User: How does a nanobody grip a site that mixes charged side chains, small hydrophobic ones and loop backbone? The target is a helix-turn-helix domain-containing protein from Actinomycetes.

Target: MPADDHRVITRLEALLDERGMTLAALADATGVTVVNLSVLKNNRAKAIRFSTLTAICDALACEPGDVLVLG

Starting nanobody: QVQLVESGGGSVQAGGSLRLSCAASGSTSRILLMGWFRQAPGKEREGVAALLVKVRQPYYANSVKGRFTVSLDNAKNTVYLQMNSLKPEDTALYYCAAQVRPSRKLLDPEEYSYWGQGTQVTVSA

Backbone model:
């Protein structure tokens, strides 16, 4: 299988909508740039660091499985 | 373990204001959610406000939006509920609650593991 072939989809946009939260507020809380979060939100990321995933989950009070699913 | 102590309850005339405090102690760095709940006689406990602690994002029940404000003083590990334009229907025993685990229903009392003993708020006509 090609190294970049995957079916991982983020639900970050839905989580932000449910929380009424902006990408800028999440960037501020996590220390992740707005650009990198936008890439993740729009399903253009090829990878995510576990530290980044942890920071997002702490900020949104959610589990990793709320953020990442298989399409 | 997290311990919560509420204060600031009392009696006030309609249109008045009160500020409730909730001092947290113990493993406070693990707290993800803080919430304010209330229970009037003969009614079920209902969510009033919640705070996503790490991002300081507040949530409010529709019945209190624009009148109540939640805030956090990290230095004192204390959450406040500023209640303005109080109405007789706001009369209730008010509880502070906290959770150290993820939750999707921020105003659902079943999502909170740690509770204070409550402080009475009475609003007379």
């Amino acid at each position: 299988m090609p190294a970049d072939d995957h079916r991982v989809i983020t639900r970050l946009e839905a989580l932000l909508d449910e929380r009424g939260m902006t990408l800028a507020a999440l960037a501020d809380a996590t220390g992740v740039t707005v650009v990198n979060l936008s890439v993740l939100k729009n399903n253009r990321a090829k990878a995510i660091r576990f530290s980044t995933l942890t920071a997002i989950c702490d900020a949104l009070a959610c589990e990793p499985g709320d953020v990442l699913v298989l399409g | 373990q997290v311990q919560l102590v509420e204060s600031g309850g009392g009696s006030v005339q309609a249109g008045g204001s009160l500020r409730l405090s909730c001092a947290a102690s113990g493993s406070t760095s693990r707290i993800l959610l803080m919430g304010w709940f209330r229970q009037a006689p003969g009614k079920e406990r209902e969510g009033v406000a919640a705070l996503l602690v790490k991002v300081r994002q507040p949530y409010y029940a529709n019945s209190v939006k624009g009148r109540f404000t939640v805030s956090l003083d990290n230095a004192k590990n204390t959450v406040y509920l500023q209640m303005n334009s109080l109405k007789p229907e706001d009369t209730a025993l008010y509880y502070c609650a906290a959770q150290v685990r993820p939750s999707r229903k921020l105003l659902d009392p079943e999502e909170y593991s740690y509770w204070g003993q409550g402080t009475q708020v009475t609003v007379s006509a």

Expert: It has to cover the greasy parts while leaving nearby polar groups with partners or access to water. Every structure and binding verdict here is predicted, and none is measured. Numbering is sequential along each chain, with no antibody scheme.

Initially, the binder's CDR1 lies against target D58 and A61, and CDR2 covers target R19, M21, A29 and A59. CDR3 pairs backbones with target A61 and reaches on to C62, E63 and D66.

User: Does L33Y/V55R/Q57K push the nanobody's affinity up or down?

Expert: Down, in the prediction. In the parent sequence, L33 touches target A61, V55 covers target M21, A29 and A59, and Q57 only grazes the surface. The design cannot be placed reliably. Arginine may suit that nonpolar patch poorly, but the three mutations aren't separated.

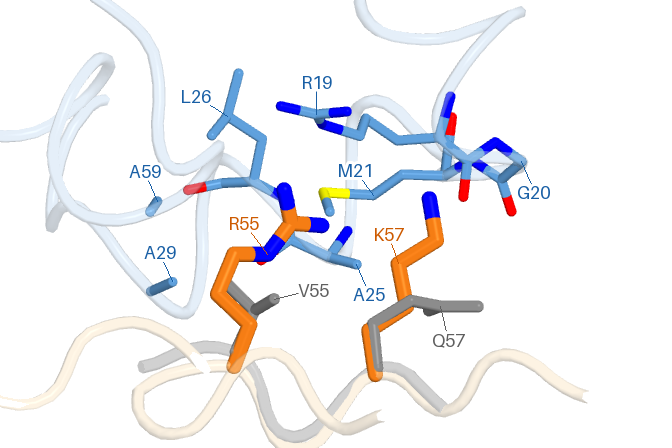
V55R and Q57K laid onto the parent's pose near target M21, A29 and A59, with old side chains gray, new ones orange and target residues blue. Only one of the repeated predictions is pictured each time, with dashes for its possible hydrogen bonds; the text follows the consensus of the predictions, so the two can differ.

User: Suppose someone swaps in R30K/Q57F/R101P. Is that an upgrade?

Expert: No, a predicted downgrade. Binder R30 and R101 make no lasting contact, and Q57 just brushes target R19, G20 and M21. The new binding mode is uncertain, and such sparse contacts don't explain the loss.

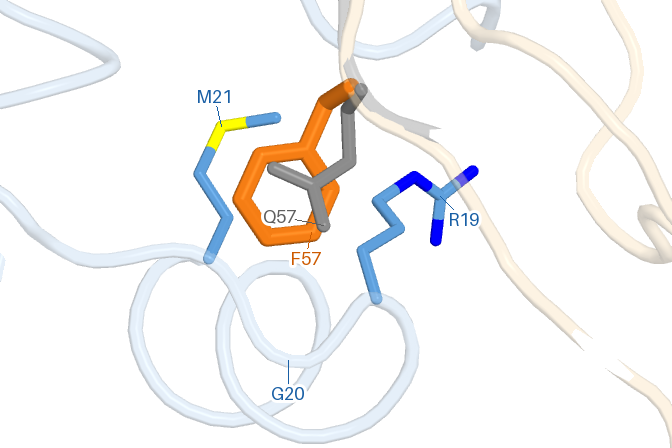
Q57F beside target R19, G20 and M21.

User: Where does P102H stand relative to the parent sequence?

Expert: Behind it, as modelled. In CDR3, P102 rests against target C62 and E63, and with histidine no dependable arrangement emerges. Proline's ring may both fit there and stiffen the loop.

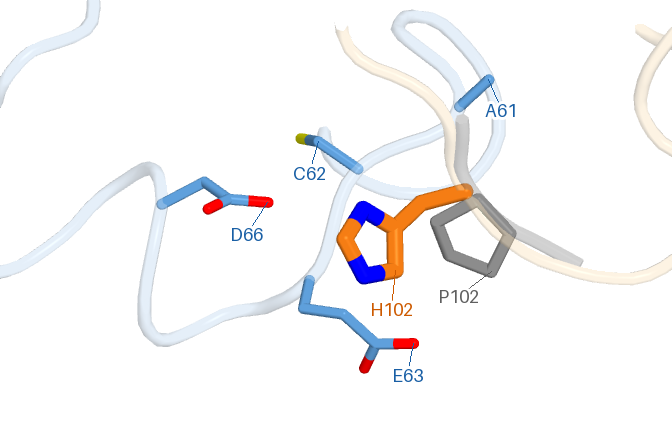
P102H near target A61, C62 and E63.

User: With L106M, is binding tightened or loosened?

Expert: Tightened, by the look of the prediction, so it is carried forward. This CDR3 leucine hardly reaches target R19, whereas methionine lies against it, perhaps helped by its flexibility. Binder L52 also gains contact with target A61.

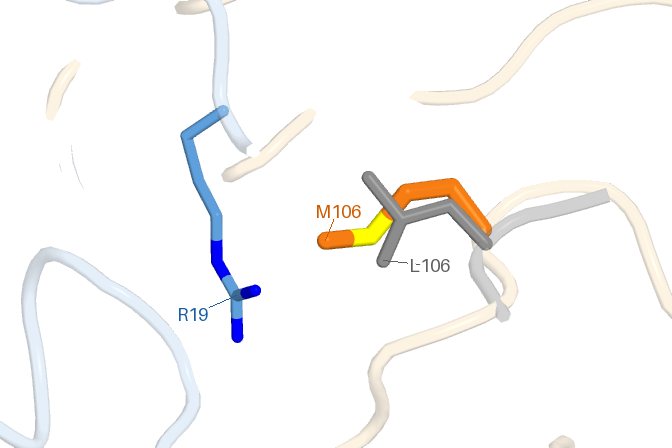
L106M beside target R19.

User: What's your opinion of K54I, affinity up or down?

Expert: Up, computationally, and it joins the parent sequence. In CDR2, lysine touches target A59, while isoleucine touches D58 too. A branched hydrocarbon probably covers this helix end better, and the lysine had no salt bridge to lose.

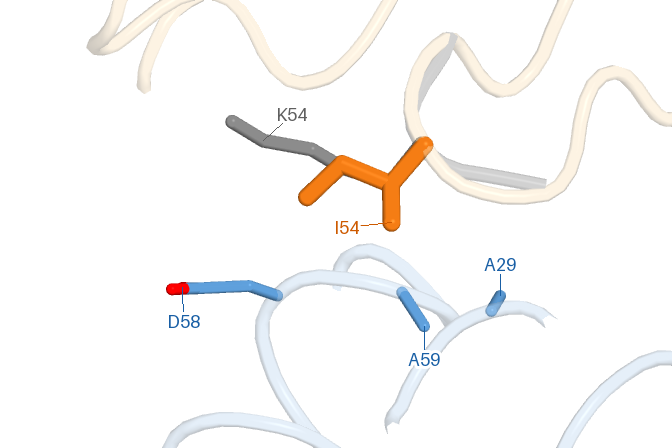
K54I near target D58 and A59.

User: Would going back with M106L be an upgrade?

Expert: More of a wash in predicted binding, so M106 stays. With I54 present, either side chain lies against target R19, and the leucine design adds a contact between binder L33 and target A61. Methionine's earlier advantage seems to depend on context.

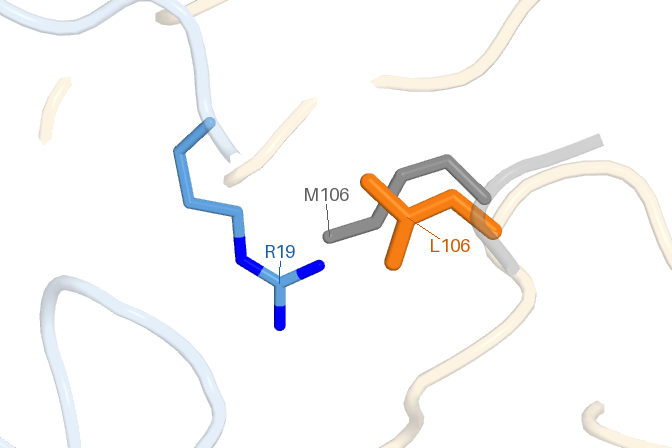
M106L beside target R19.

User: Where does L52F/R101T/S103V stand?

Expert: Ahead in the prediction, and all three are kept. In CDR2, L52 only skims the target, whereas the larger F52 settles against target R19, M21, L60 and A61. Binder position 101 stays out of contact. V103 retains the backbone pairing with target A61, although binder positions 103 and 59 lose hydrogen bonds to target R19. Fuller packing may help, but no mutation can be credited alone here.

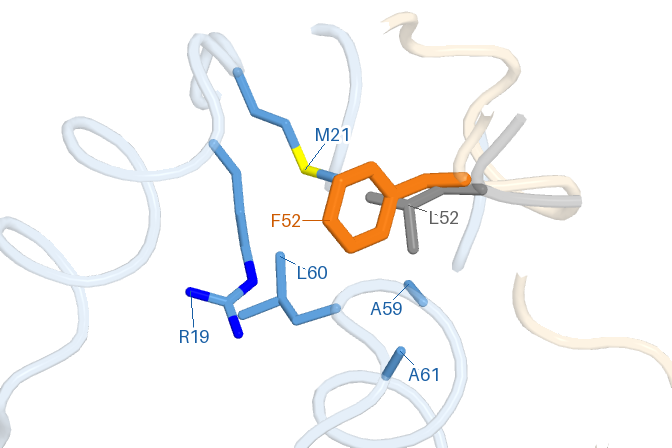
L52F among target R19, M21, L60 and A61.

User: Does L32V/F52I/Y59H tighten or loosen binding?

Expert: It is predicted to loosen it greatly. The smaller V32 loses target D58, and I52 loses target R19 and M21. H59 adds a hydrogen bond to the backbone of target E18, and CDR3 gains bonds too. However, binder I54 leaves target D58 and A59, and V55 leaves target M21. The lost hydrophobic cover plausibly outweighs the additions.

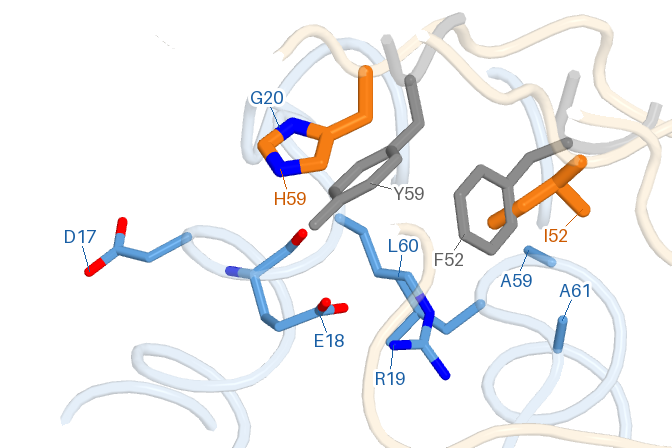
F52I and Y59H near target E18, R19, L60 and A61.

User: Does F52T/R56G/Y59R send affinity up or down?

Expert: Up, according to the model, making this the parent sequence. T52 trades the ring's broad contact for a hydrogen bond to the backbone of target A59, still touching L60. Binder position 56 has no regular contact either way. Where Y59 leans on target R19, R59 also bonds to the backbone of target D17 and E18. Binder Q57 switches its hydrogen bonding from target G20 to T22. Together, the changes seem to make good use of the target's backbone.

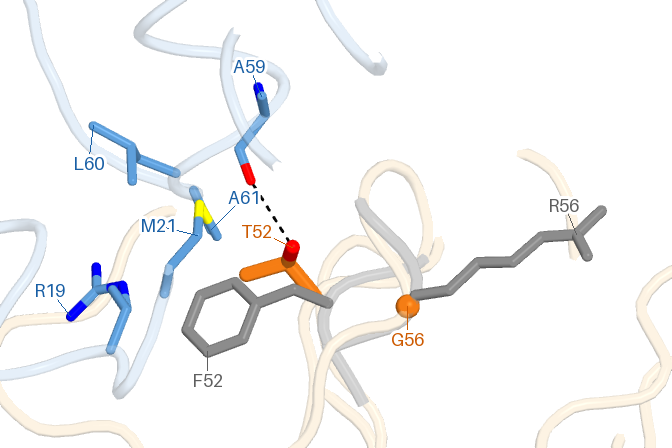
F52T and R56G with target R19, A59 and L60.

User: Suppose V103S goes in. An upgrade?

Expert: No, a large predicted downgrade. The backbone of binder V103 bonds to target R19 and A61, and the serine design has no well-defined placement. Serine made those same bonds earlier, so valine's contribution is probably indirect, perhaps favoring an extended loop shape in this background.

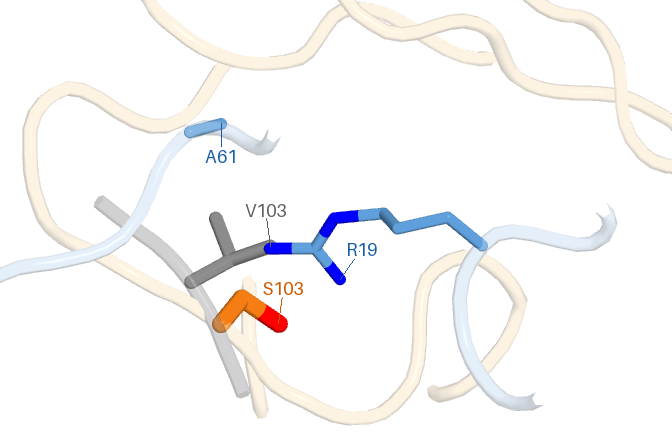
V103S near target R19 and A61.

User: Where does L33K/I54F/Q57F stand against the parent sequence?

Expert: Far behind, as computed, and without a trustworthy pose. It puts charge where L33 meets target A61 and bulk where I54 meets target D58 and A59. It also removes the amide through which Q57 bonds to target T22. Any of these could be responsible.

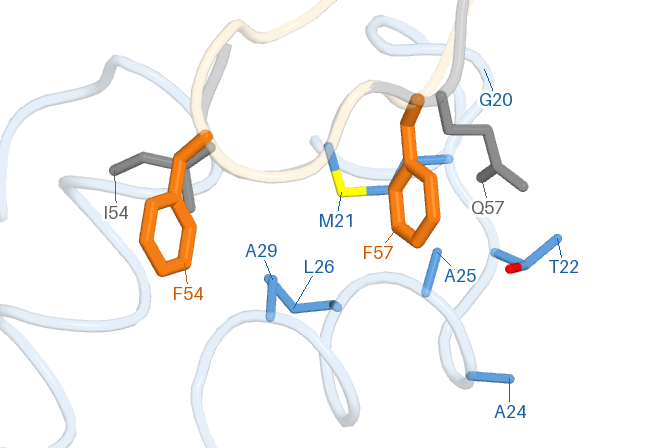
Q57F and I54F laid onto the parent's pose near target M21, T22, A25 and A29.

User: Tightened or loosened with V103P?

Expert: Much loosened, the prediction suggests, with the binder's position unresolved. Proline lacks a backbone NH and restricts the chain, so it likely disrupts the bonds that V103 makes to target A61 and R19.

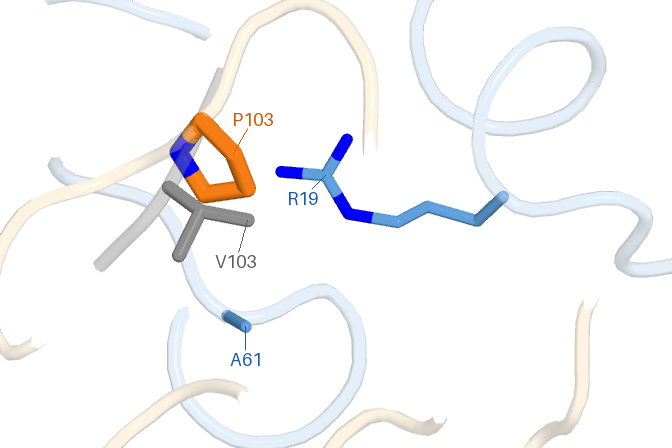
V103P near target R19 and A61.

User: And R59Y, up or down?

Expert: Sharply down in predicted affinity. Tyrosine touches target E18, R19 and G20 but loses arginine's hydrogen bonds to the backbone of D17 and E18. Binder M106 also loses its bond to target E18. This isolates R59 as important, probably because its guanidinium suits the carbonyls at a helix end.

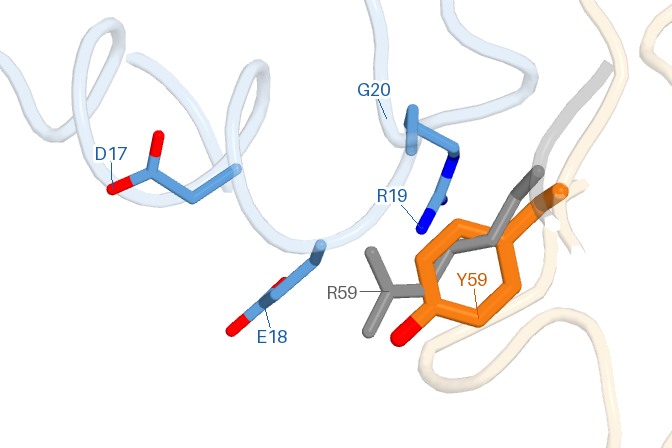
R59Y near target D17, E18, R19 and G20.

User: Would M106D be an upgrade?

Expert: No, a steep downgrade in the model. Aspartate still touches target R19, but it brings negative charge close to target E18, and methionine's backbone bond to that residue disappears. Binder R59 gains a salt bridge with target E18 while losing its bond to D17. Repulsion is a likely cause, since uncharged leucine was tolerated earlier.

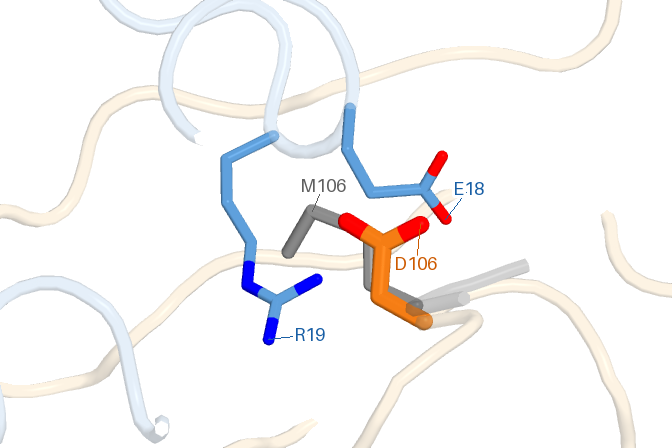
M106D beside target E18 and R19.

User: Where does V55E stand?

Expert: Far behind in predicted binding, with no convincing docked arrangement. V55 nestles among target M21, A25, A29 and A59, which offer a carboxylate no charged partner. Burying charge there is probably costly, consistent with the earlier design containing V55R.

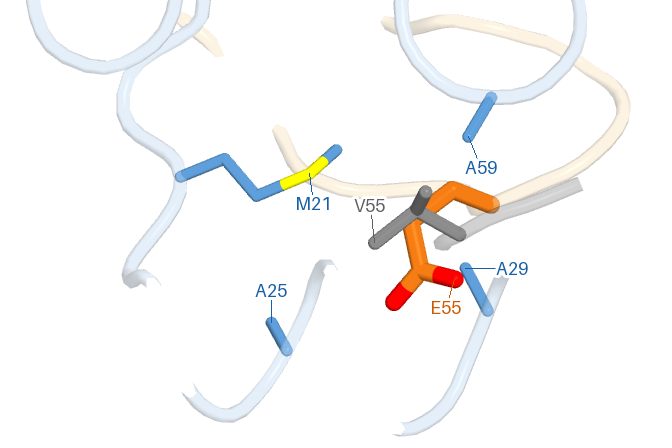
V55E among target M21, A25, A29 and A59.

User: Does L33F/T52A/L107W tighten or loosen things?

Expert: It is expected to loosen binding considerably, and the pose is in doubt. Alanine lacks the hydroxyl with which T52 can bond to target A59. Large rings replace L33, against target A61, and L107, which scarcely meets target E18. Crowding and the lost bond can't be told apart.

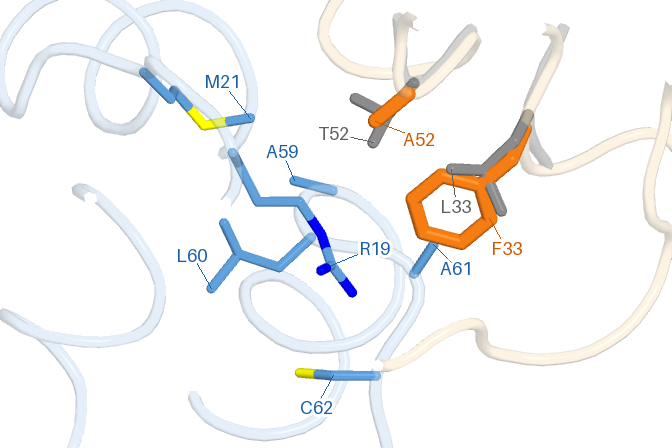
T52A and L33F laid onto the parent's pose near target A59, L60 and A61.

User: Does T52K move affinity up or down?

Expert: Far down, by prediction, leaving no reliable view of the new contacts. Lysine replaces the short side chain that bonds to target A59 and touches L60. Phenylalanine fitted here earlier, so positive charge near target R19, M21 and L60 is a likelier problem than size alone.

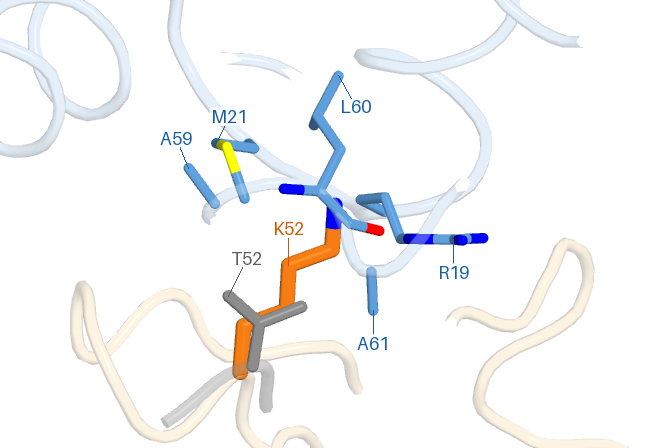
T52K laid onto the parent's pose near target R19, M21, A59 and L60.

User: Which design comes out best overall, and what does this target want?

Expert: The best carries F52T/R56G/Y59R on top of the earlier accepted changes, amounting to L52T/K54I/R56G/Y59R/R101T/S103V/L106M from the start. It is predicted to bind far better than the starting nanobody, with moderate confidence in its interface.

Final sequence: QVQLVESGGGSVQAGGSLRLSCAASGSTSRILLMGWFRQAPGKEREGVAALTVIVGQPRYANSVKGRFTVSLDNAKNTVYLQMNSLKPEDTALYYCAAQVTPVRKMLDPEEYSYWGQGTQVTVSA

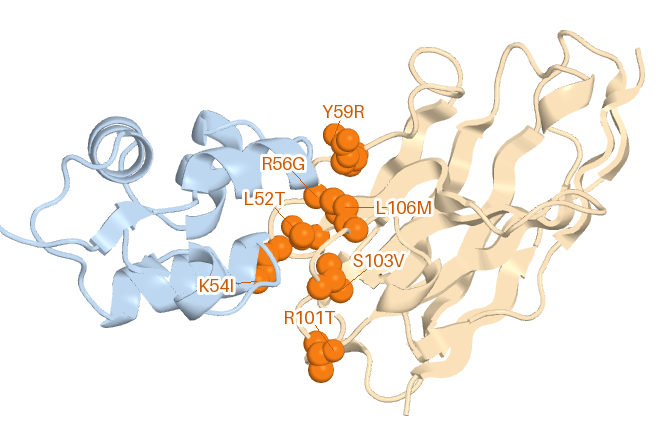
The whole final complex, with the target pale blue, the binder pale orange and side chains that differ from the start as orange spheres.

The predictions favor compact hydrophobic side chains at binder positions 54 and 55, covering the target patch around M21, A29 and A59. Around that patch they favor hydrogen bonds to the target's backbone, most clearly from R59 to target D17 and E18. T52 bonds to target A59 and Q57 to target T22, though their individual contributions are less certain, as are those of binder L32 and L33 against target A61.

In CDR3, they favor P102, V103 with its backbone free to pair with target A61, and methionine or leucine at 106 against target R19. They disfavor charge at binder positions 52 and 55, an acid near target E18, tyrosine in place of R59, histidine at 102, and serine or proline in place of V103.